The target is ribosomal protein L7Ae from *Lutispora thermophila*, possibly a single domain of it.

Target sequence: MLGMAYKAGQVVTGEDTTRNAIRKNRVKLLIIAEDASDNTKKRFINSSVYYNVPYVICLTKIEMSRSLGQKIRSVAGIIDEGIAKYLMNLVENCV

Starting nanobody, numbered sequentially along the chain: QVQLVESGGGSVQAGGSLRLSCAASGSDFSRYIMGWYRQAPGKQRELVAAIIDPDTTNYADFVKGRFTISRDNAKNTVYLQMNSLKPEDTAVYYCKAIDLYRGPIGGRYNYWGQGTQVTVSS

Predicted complex (target, then binder):
Amino acid sequence: MLGMAYKAGQVVTGEDTTRNAIRKNRVKLLIIAEDASDNTKKRFINSSVYYNVPYVICLTKIEMSRSLGQKIRSVAGIIDEGIAKYLMNLVENCV
Amino acid sequence: QVQLVESGGGSVQAGGSLRLSCAASGSDFSRYIMGWYRQAPGKQRELVAAIIDPDTTNYADFVKGRFTISRDNAKNTVYLQMNSLKPEDTAVYYCKAIDLYRGPIGGRYNYWGQGTQVTVSS
């Protein structure tokens, strides 16, 4: 799901890219890796609260990289609202 | 799972101060992001301040250093110290708790208090 959405431009990754997308109100769901650094978690949680973006702490960096077909990533921002709603129902069991 | 009770609201003259408190009960308080929001008549509810821990806070631009959010995890309480109050600060102030790990997914896993009125006279 994430890998195809990424190639279609429906997911952003990388800390700087994702933060910019959050500020521009493009992100409908933010996924923060479970093993992201405390600094990364706090920065993105703060941004999510400030911009009123739903987020979840779910997946390891390795699991996220495997889903995206990309190198190790700490965060993924879901751009498409339909995909975000679908993923929210799936990730409720992450915590 | 979390119940929030605000207190400390009231009427003050412009330039005055108030300290809002929000007592939480139920679940592990340290697991929540705590925030203060406000809603003036005819307006949408807006963020005032939020706190994860003492080193990680957010303030809305209109606060401009006048308010300070803090939390005491031993007392399960979050505070908003409001200084240099202006008539524009008149609103109902709401306490909010957001589950740190799940965030505000679809409006779930976050909890609101009933609100406390703050009225600032010119």
């Amino acid at each position: 799901m994430l890998g195809m959405a990424y190639k279609a431009g429906q997911v952003v990754t990388g800390e700087d890219t994702t933060r910019n997308a959050i500020r521009k109100n493009r992100v409908k769901l933010l996924i923060i890796a479970e093993d992201a650094s405390d600094n990364t978690k706090k920065r993105f949680i703060n941004s999510s609260v400030y911009y009123n973006v739903p987020y979840v702490i779910c997946l390891t960096k390795i699991e996220m990289s495997r889903s995206l077909g990309q190198k190790i990533r700490s965060v993924a921002g879901i751009i498409d609202e339909g995909i975000a709603k679908y993923l929210m129902n799936l990730v409720e069991n992450c915590v | 799972q979390v119940q929030l009770v605000e207190s400390g609201g009231g009427s003050v003259q412009a330039g005055g101060s108030l300290r809002l408190s929000c007592a939480a009960s139920g679940s592990d308080f340290s697991r929540y992001i705590m925030g203060w929001y406000r809603q003036a008549p005819g307006k949408q509810r807006e963020l005032v301040a939020a706190i994860i821990d003492p080193d990680t806070t957010n303030y809305a631009d209109f606060v401009k250093g006048r308010f300070t959010i803090s939390r005491d995890n031993a007392k399960n309480t979050v505070y908003l110290q409001m200084n240099s109050l202006k008539p524009e600060d008149t609103a109902v102030y709401y306490c909010k708790a957001i589950d740190l790990y799940r965030g505000p997914i679809g409006g779930r896993y976050n909890y609101w208090g009933q609100g406390t009125q703050v009225t600032v006279s010119s």

Every structure and every outcome described here is computed by a prediction model; none of it has been measured in the laboratory.

### Step 1: Arg108→Ser

The first parent, meaning the best design so far, is the starting nanobody. The edit replaces Arg108, in CDR3, with serine. In the parent, Arg108 lies against the target's Glu92, a helix residue, and forms a salt bridge with it.

The variant ranks worse, so the parent stays. The model finds no placement for Ser108 that it trusts. A likely reason is charge: serine is small and neutral, and cannot replace arginine's positive charge opposite Glu92.

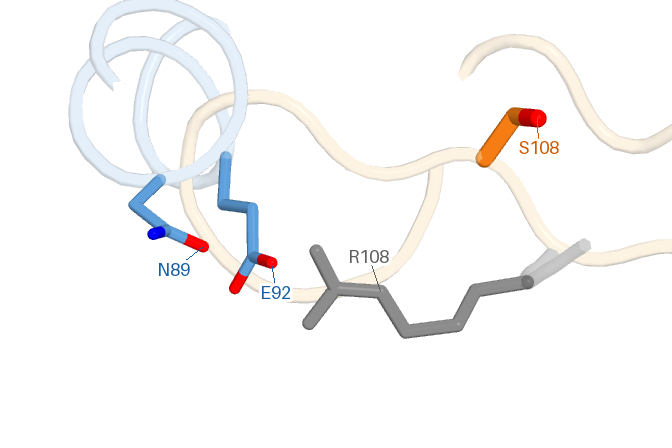
Arg108→Ser laid onto the parent's pose, with the old side chain in gray, the new one in orange, and the target's Asn89 and Glu92 in blue. Throughout, dashed lines are the polar contacts of just the one model drawn; the description keeps to bonds found in a majority of the models.

### Step 2: Asp53→Tyr

Asp53 sits in CDR2, where it forms a salt bridge with the target's Lys42, on a helix. The edit puts a tyrosine there.

Predicted affinity is lower, and the edit is dropped. Tyr53 has no reliable modelled position. Tyrosine brings bulk and an aromatic ring but no negative charge, which probably leaves Lys42 without its partner.

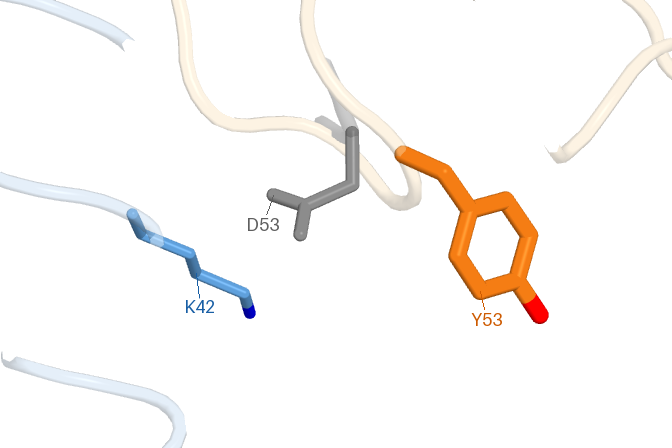
Asp53→Tyr laid onto the parent's pose, beside the target's Lys42.

### Step 3: Tyr101→Arg

Tyr101, in CDR3, packs against the target's Ile57 and Val95, and its backbone hydrogen-bonds with the backbone of Ile57. The edit exchanges this aromatic side chain for a long, positively charged one.

This variant ranks better and becomes the new parent, so Arg101 is carried forward. The backbone pairing with Ile57 remains. The arginine side chain adds a hydrogen bond to the backbone of Ile57 and a salt bridge with the target's Glu34, a loop residue. The new pairing of opposite charges plausibly outweighs the lost tyrosine packing.

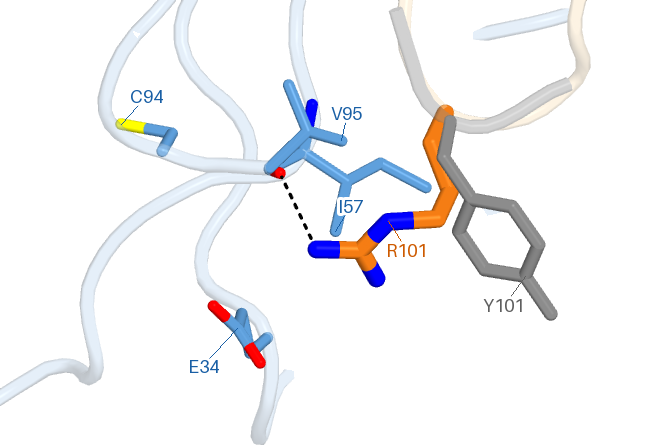
Tyr101→Arg, with the target's Glu34, Ile57, Cys94 and Val95.

### Step 4: Asp53→Trp

This step returns to Asp53 in CDR2, still in its salt bridge with the target's Lys42, and substitutes tryptophan, the largest aromatic side chain.

The edit is predicted to weaken binding by a large margin, and the parent is kept. The model is unsure where Trp53 goes. As with tyrosine, the negative charge facing Lys42 is gone, which may explain at least part of the loss.

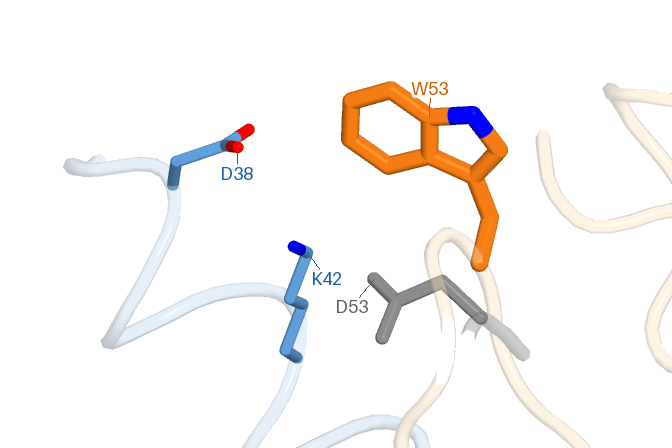
Asp53→Trp laid onto the parent's pose, with the target's Asp38 and Lys42.

### Step 5: Ile98→Val

Ile98 lies near the start of CDR3 and has no steady contact with the target in the parent. The edit trims it to valine, a slightly smaller side chain that is equally nonpolar.

The trimmed version ranks worse and is set aside. Val98 is not placed with confidence, and since Ile98 had no firm contact to lose, the contacts do not explain the result.

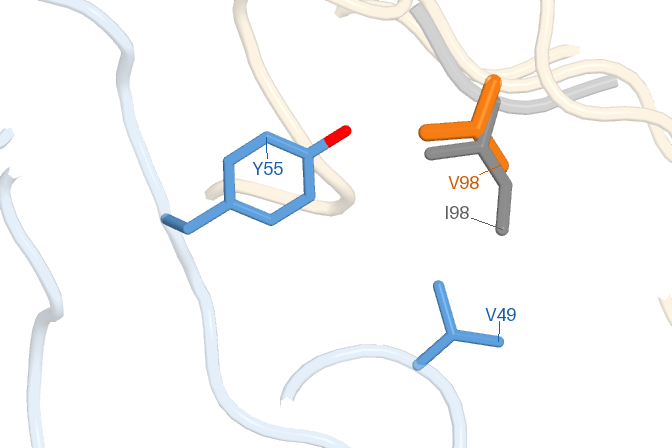
Ile98→Val, near the target's Val49 and Tyr55.

### Step 6: Arg108→His

Arg108 in CDR3 still holds its salt bridge with the target's Glu92. Here it becomes histidine, which is shorter, aromatic and mostly uncharged at neutral pH.

Binding is predicted to be far weaker, so Arg108 stays. No dependable position emerges for His108. Losing most of the positive charge opposite Glu92 is a reasonable explanation, in line with the serine edit.

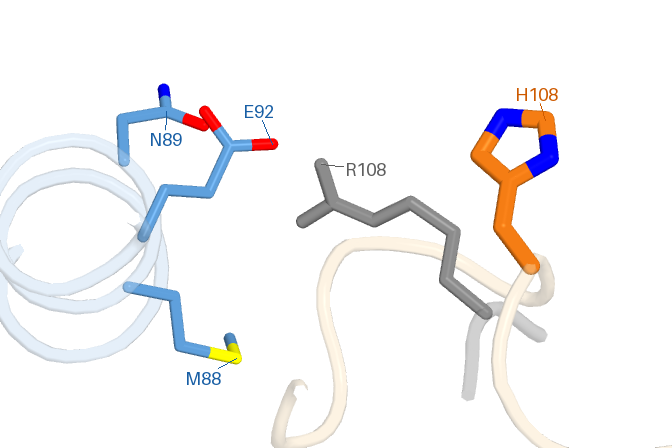
Arg108→His, with the target's Met88, Asn89 and Glu92.

### Step 7: Thr56→Glu

Thr56, in CDR2, packs against the target's Lys42 and Asn46, neighbors on the same helix. The edit introduces a longer, negatively charged glutamate.

The variant ranks far worse, and the parent is unchanged. Glu56 has no trustworthy modelled position. A negative charge near Lys42 might have been expected to help, so simple charge pairing does not account for this outcome, and the contacts offer no clear alternative.

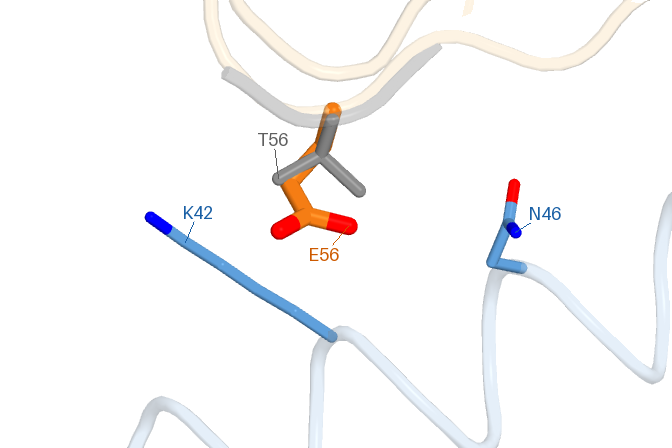
Thr56→Glu, with the target's Lys42 and Asn46.

### Step 8: Arg108→Phe

At position 108, the arginine that pairs with the target's Glu92 is exchanged for phenylalanine, which is large, aromatic and nonpolar.

Predicted affinity is much lower, and the edit is not kept. The model cannot settle Phe108 at the interface. Serine, histidine and phenylalanine differ in size and shape, but none offers arginine's full positive charge, the feature that most plausibly matters beside Glu92.

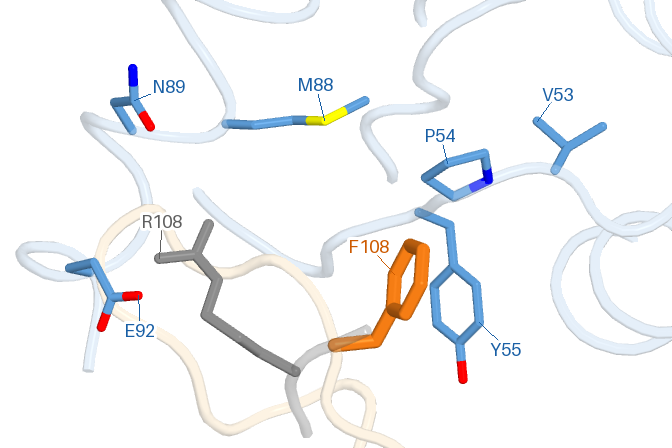
Arg108→Phe laid onto the parent's pose, with the target's Val53, Pro54, Tyr55, Met88, Asn89 and Glu92.

### Step 9: Asn58→Ser

Asn58, at the end of CDR2, hydrogen-bonds to both the backbone and the side chain of the target's Asn46, and also packs against Tyr50. The edit puts in serine, which is polar but shorter.

The edit is predicted to impair binding severely, and Asn58 is retained. Ser58 lacks a confident position. Serine can still hydrogen-bond, so its smaller size and reach are the likelier problem.

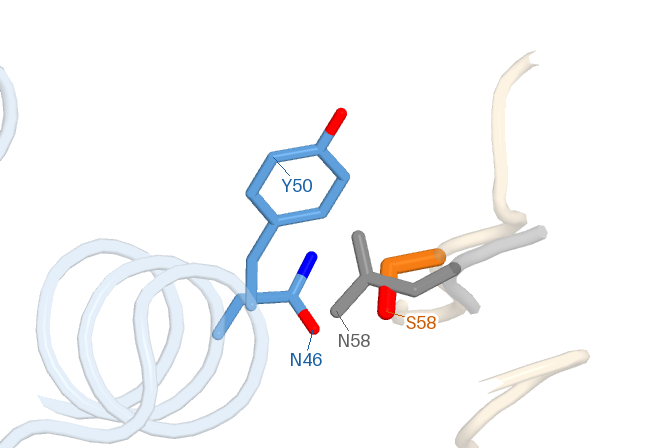
Asn58→Ser, with the target's Asn46 and Tyr50.

### Step 10: Arg102→Lys

Arg102, in CDR3, packs against the target's Val95, in a loop near the end of the chain. Lysine keeps the positive charge but has a slimmer, differently shaped end group.

The lysine variant ranks worse, leaving the parent in place. Its side chain is not confidently placed. Because the charge is conserved, charge alone cannot be the reason; arginine's broader end group may simply pack better here.

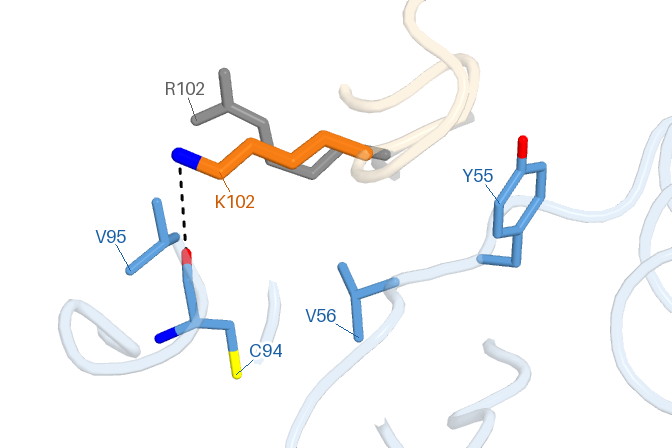
Arg102→Lys, with the target's Tyr55, Val56, Cys94 and Val95.

### Step 11: Arg101→Val

Arg101, carried forward earlier, forms a salt bridge with the target's Glu34. It also bonds to the backbone of Ile57 through both its side chain and its own backbone. The edit replaces it with valine, short and nonpolar.

The result is far worse, and Arg101 remains. The model gives Val101 no secure position. Valine can make neither the salt bridge nor the side-chain hydrogen bond, which probably accounts for much of the drop.

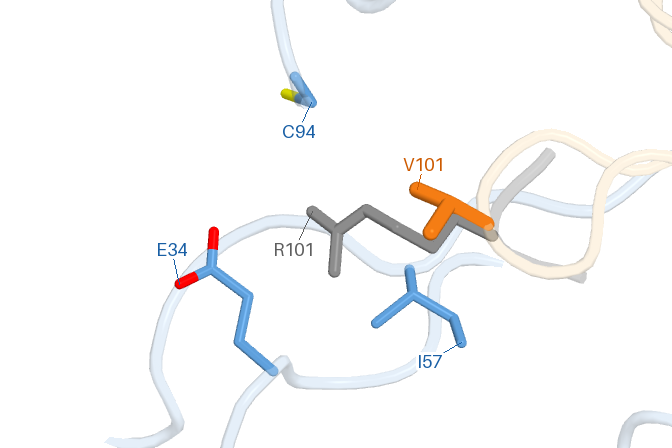
Arg101→Val, with the target's Glu34, Ile57 and Cys94.

### Step 12: Arg101→Asp

The same arginine, with the same links to the target's Glu34 and Ile57, now becomes aspartate, reversing the charge.

Binding is predicted to weaken greatly, and the edit is discarded. Asp101 has no clear resting place in the model. Two negative charges, Asp101 and Glu34, would tend to repel each other, a likely cause.

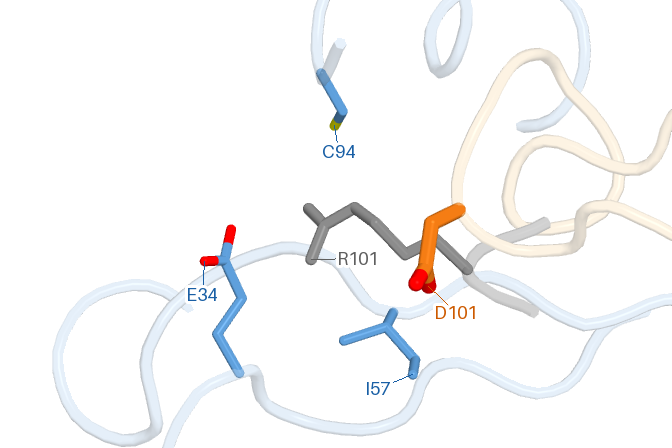
Arg101→Asp laid onto the parent's pose, with the target's Glu34, Ile57 and Cys94.

### Step 13: Arg101→Leu

Leucine is the next replacement for Arg101. It is nonpolar like valine but larger, and it is tested against the same contacts with the target's Glu34 and Ile57.

This variant also ranks far worse, so the parent holds. Leu101 is not reliably positioned. The extra bulk does not rescue the loss seen with valine, which suggests that the missing charge matters more than the amount of nonpolar surface.

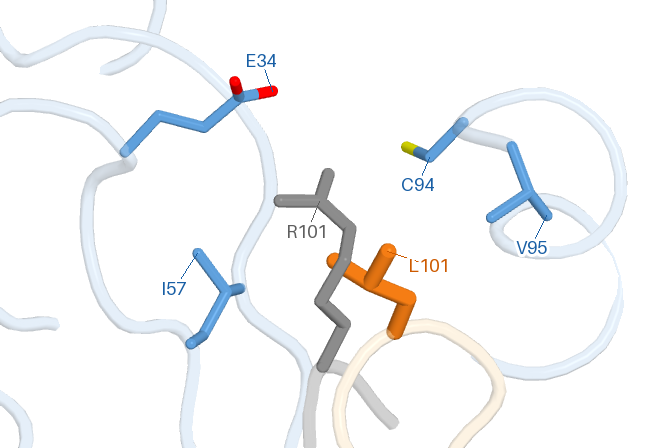
Arg101→Leu laid onto the parent's pose, with the target's Glu34, Ile57, Cys94 and Val95.

### Step 14: Asp53→Leu

Asp53 in CDR2, paired with the target's Lys42, is replaced by leucine, which is nonpolar and not aromatic.

Predicted affinity is lower, and Asp53 stays. Leu53 has no well-defined position. Like the two aromatic replacements, leucine lacks a negative charge, the most likely shared shortcoming.

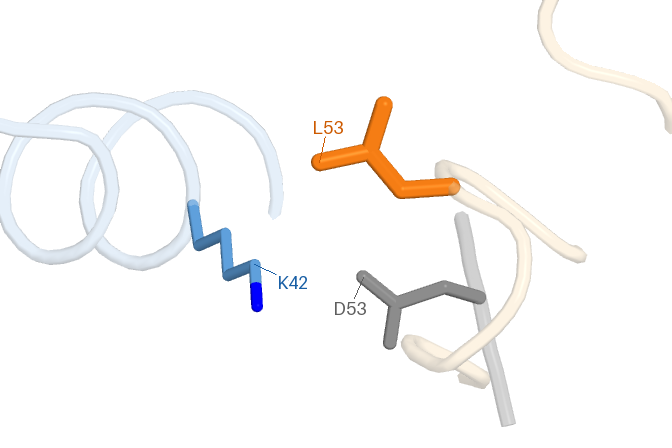
Asp53→Leu, with the target's Lys42.

### Step 15: Ile33→Pro

Ile33, in CDR1, packs against two target residues, Ile45 on a helix and Tyr55 on a strand. The edit introduces proline, which is also nonpolar but has a rigid ring.

The variant ranks far worse and is left behind. Pro33 is not placed with confidence. Since proline is nonpolar too, polarity does not explain the loss; its smaller, rigid side chain may fill the space poorly or disturb the loop.

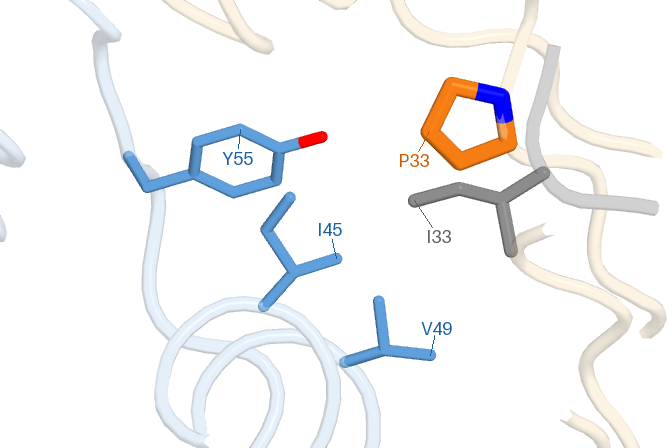
Ile33→Pro, with the target's Ile45, Val49 and Tyr55.

### Step 16: Gly103→Tyr

Gly103, in CDR3, has no side chain and makes only slight contact with the target's Tyr55. The edit adds a large aromatic group.

Binding is predicted to be much weaker, and the glycine is kept. The model does not find a firm position for Tyr103. Crowding is the probable reason, as a bulky ring now needs room where there was almost nothing.

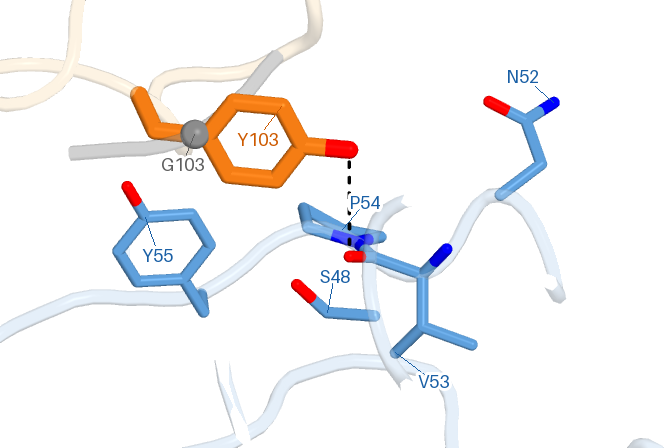
Gly103→Tyr, with the target's Ser48, Asn52, Val53, Pro54 and Tyr55.

### Step 17: Ile33→Val

Position 33 in CDR1 is edited again, this time from isoleucine to valine. The parent's Ile33 packs against the target's Ile45 and Tyr55; valine is slightly smaller and still nonpolar.

The edit is predicted to strengthen binding, and Val33 joins the new parent. It makes only light contact with Ile45, Val49 and Tyr55. Valine preserves the nonpolar character, but these lighter contacts do not explain why it ranks better than isoleucine.

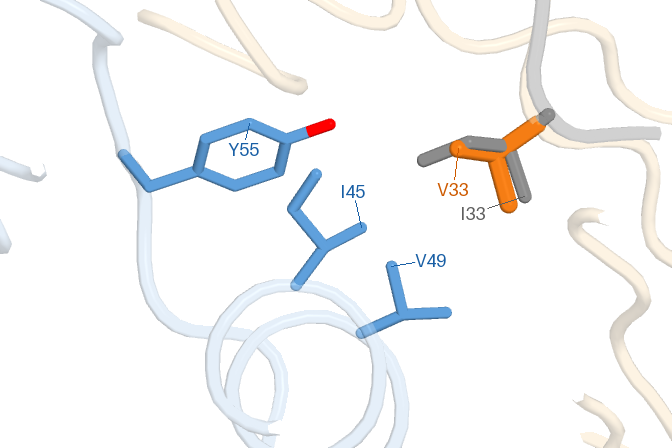
Ile33→Val, with the target's Ile45, Val49 and Tyr55.

### Step 18: Asn110→Ser

Asn110, near the end of CDR3, has no steady contact with the target. The edit replaces it with serine, a smaller polar residue.

The variant ranks better and is carried forward. Ser110 does not make steady contact either. Elsewhere in CDR3, Ile98 now packs against the target's Tyr55 and Tyr109 against Val91, while Leu100 loses its backbone hydrogen bond to Tyr55. The benefit may come indirectly, through a small shift of the loop, but the contacts do not prove it.

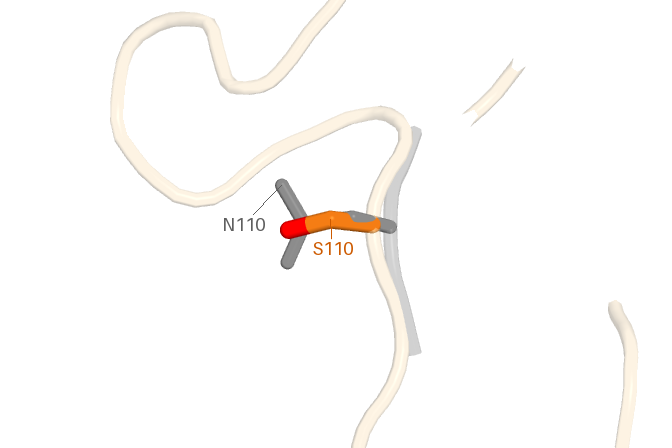
Asn110→Ser, with no target residue close enough to be drawn.

### The final design

The best design overall is the one from the last step, carrying Tyr101→Arg, Ile33→Val and Asn110→Ser. It ranks far better than the starting nanobody, and the model is moderately confident in its interface.

Final sequence: QVQLVESGGGSVQAGGSLRLSCAASGSDFSRYVMGWYRQAPGKQRELVAAIIDPDTTNYADFVKGRFTISRDNAKNTVYLQMNSLKPEDTAVYYCKAIDLRRGPIGGRYSYWGQGTQVTVSS

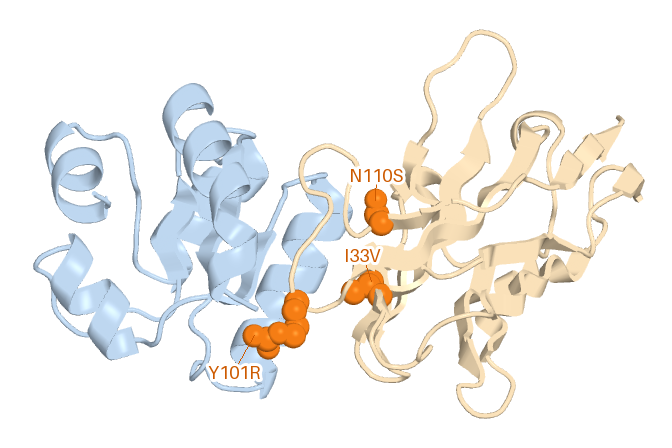
The whole final complex, with the target in pale blue, the binder in pale orange, and the side chains that differ from the start as orange spheres.

### What this target wants from a binder

The predictions favor matching charges at three places. Position 101 calls for a long, positive side chain to reach the target's Glu34 and Ile57: arginine ranks above tyrosine, while valine, leucine and aspartate all fall far behind it. Position 108 favors arginine opposite Glu92, and position 53 favors aspartate opposite Lys42; every neutral or mostly neutral replacement tried at either position ranks worse.

Charge is not a universal remedy, though. Glutamate at position 56 fares badly despite Lys42 nearby, and lysine does not match arginine at position 102.

Elsewhere, fit seems to matter. Position 58 favors asparagine, which bonds with the target's Asn46, over the shorter serine. Position 33, near Ile45, Val49 and Tyr55, favors a modest nonpolar side chain, with valine ahead of isoleucine and proline best avoided. Position 98 favors isoleucine over valine, and position 103 favors glycine over bulky tyrosine. Serine at position 110 helps in the predictions without touching the target, so residues behind the interface deserve attention too, even when the reason remains uncertain.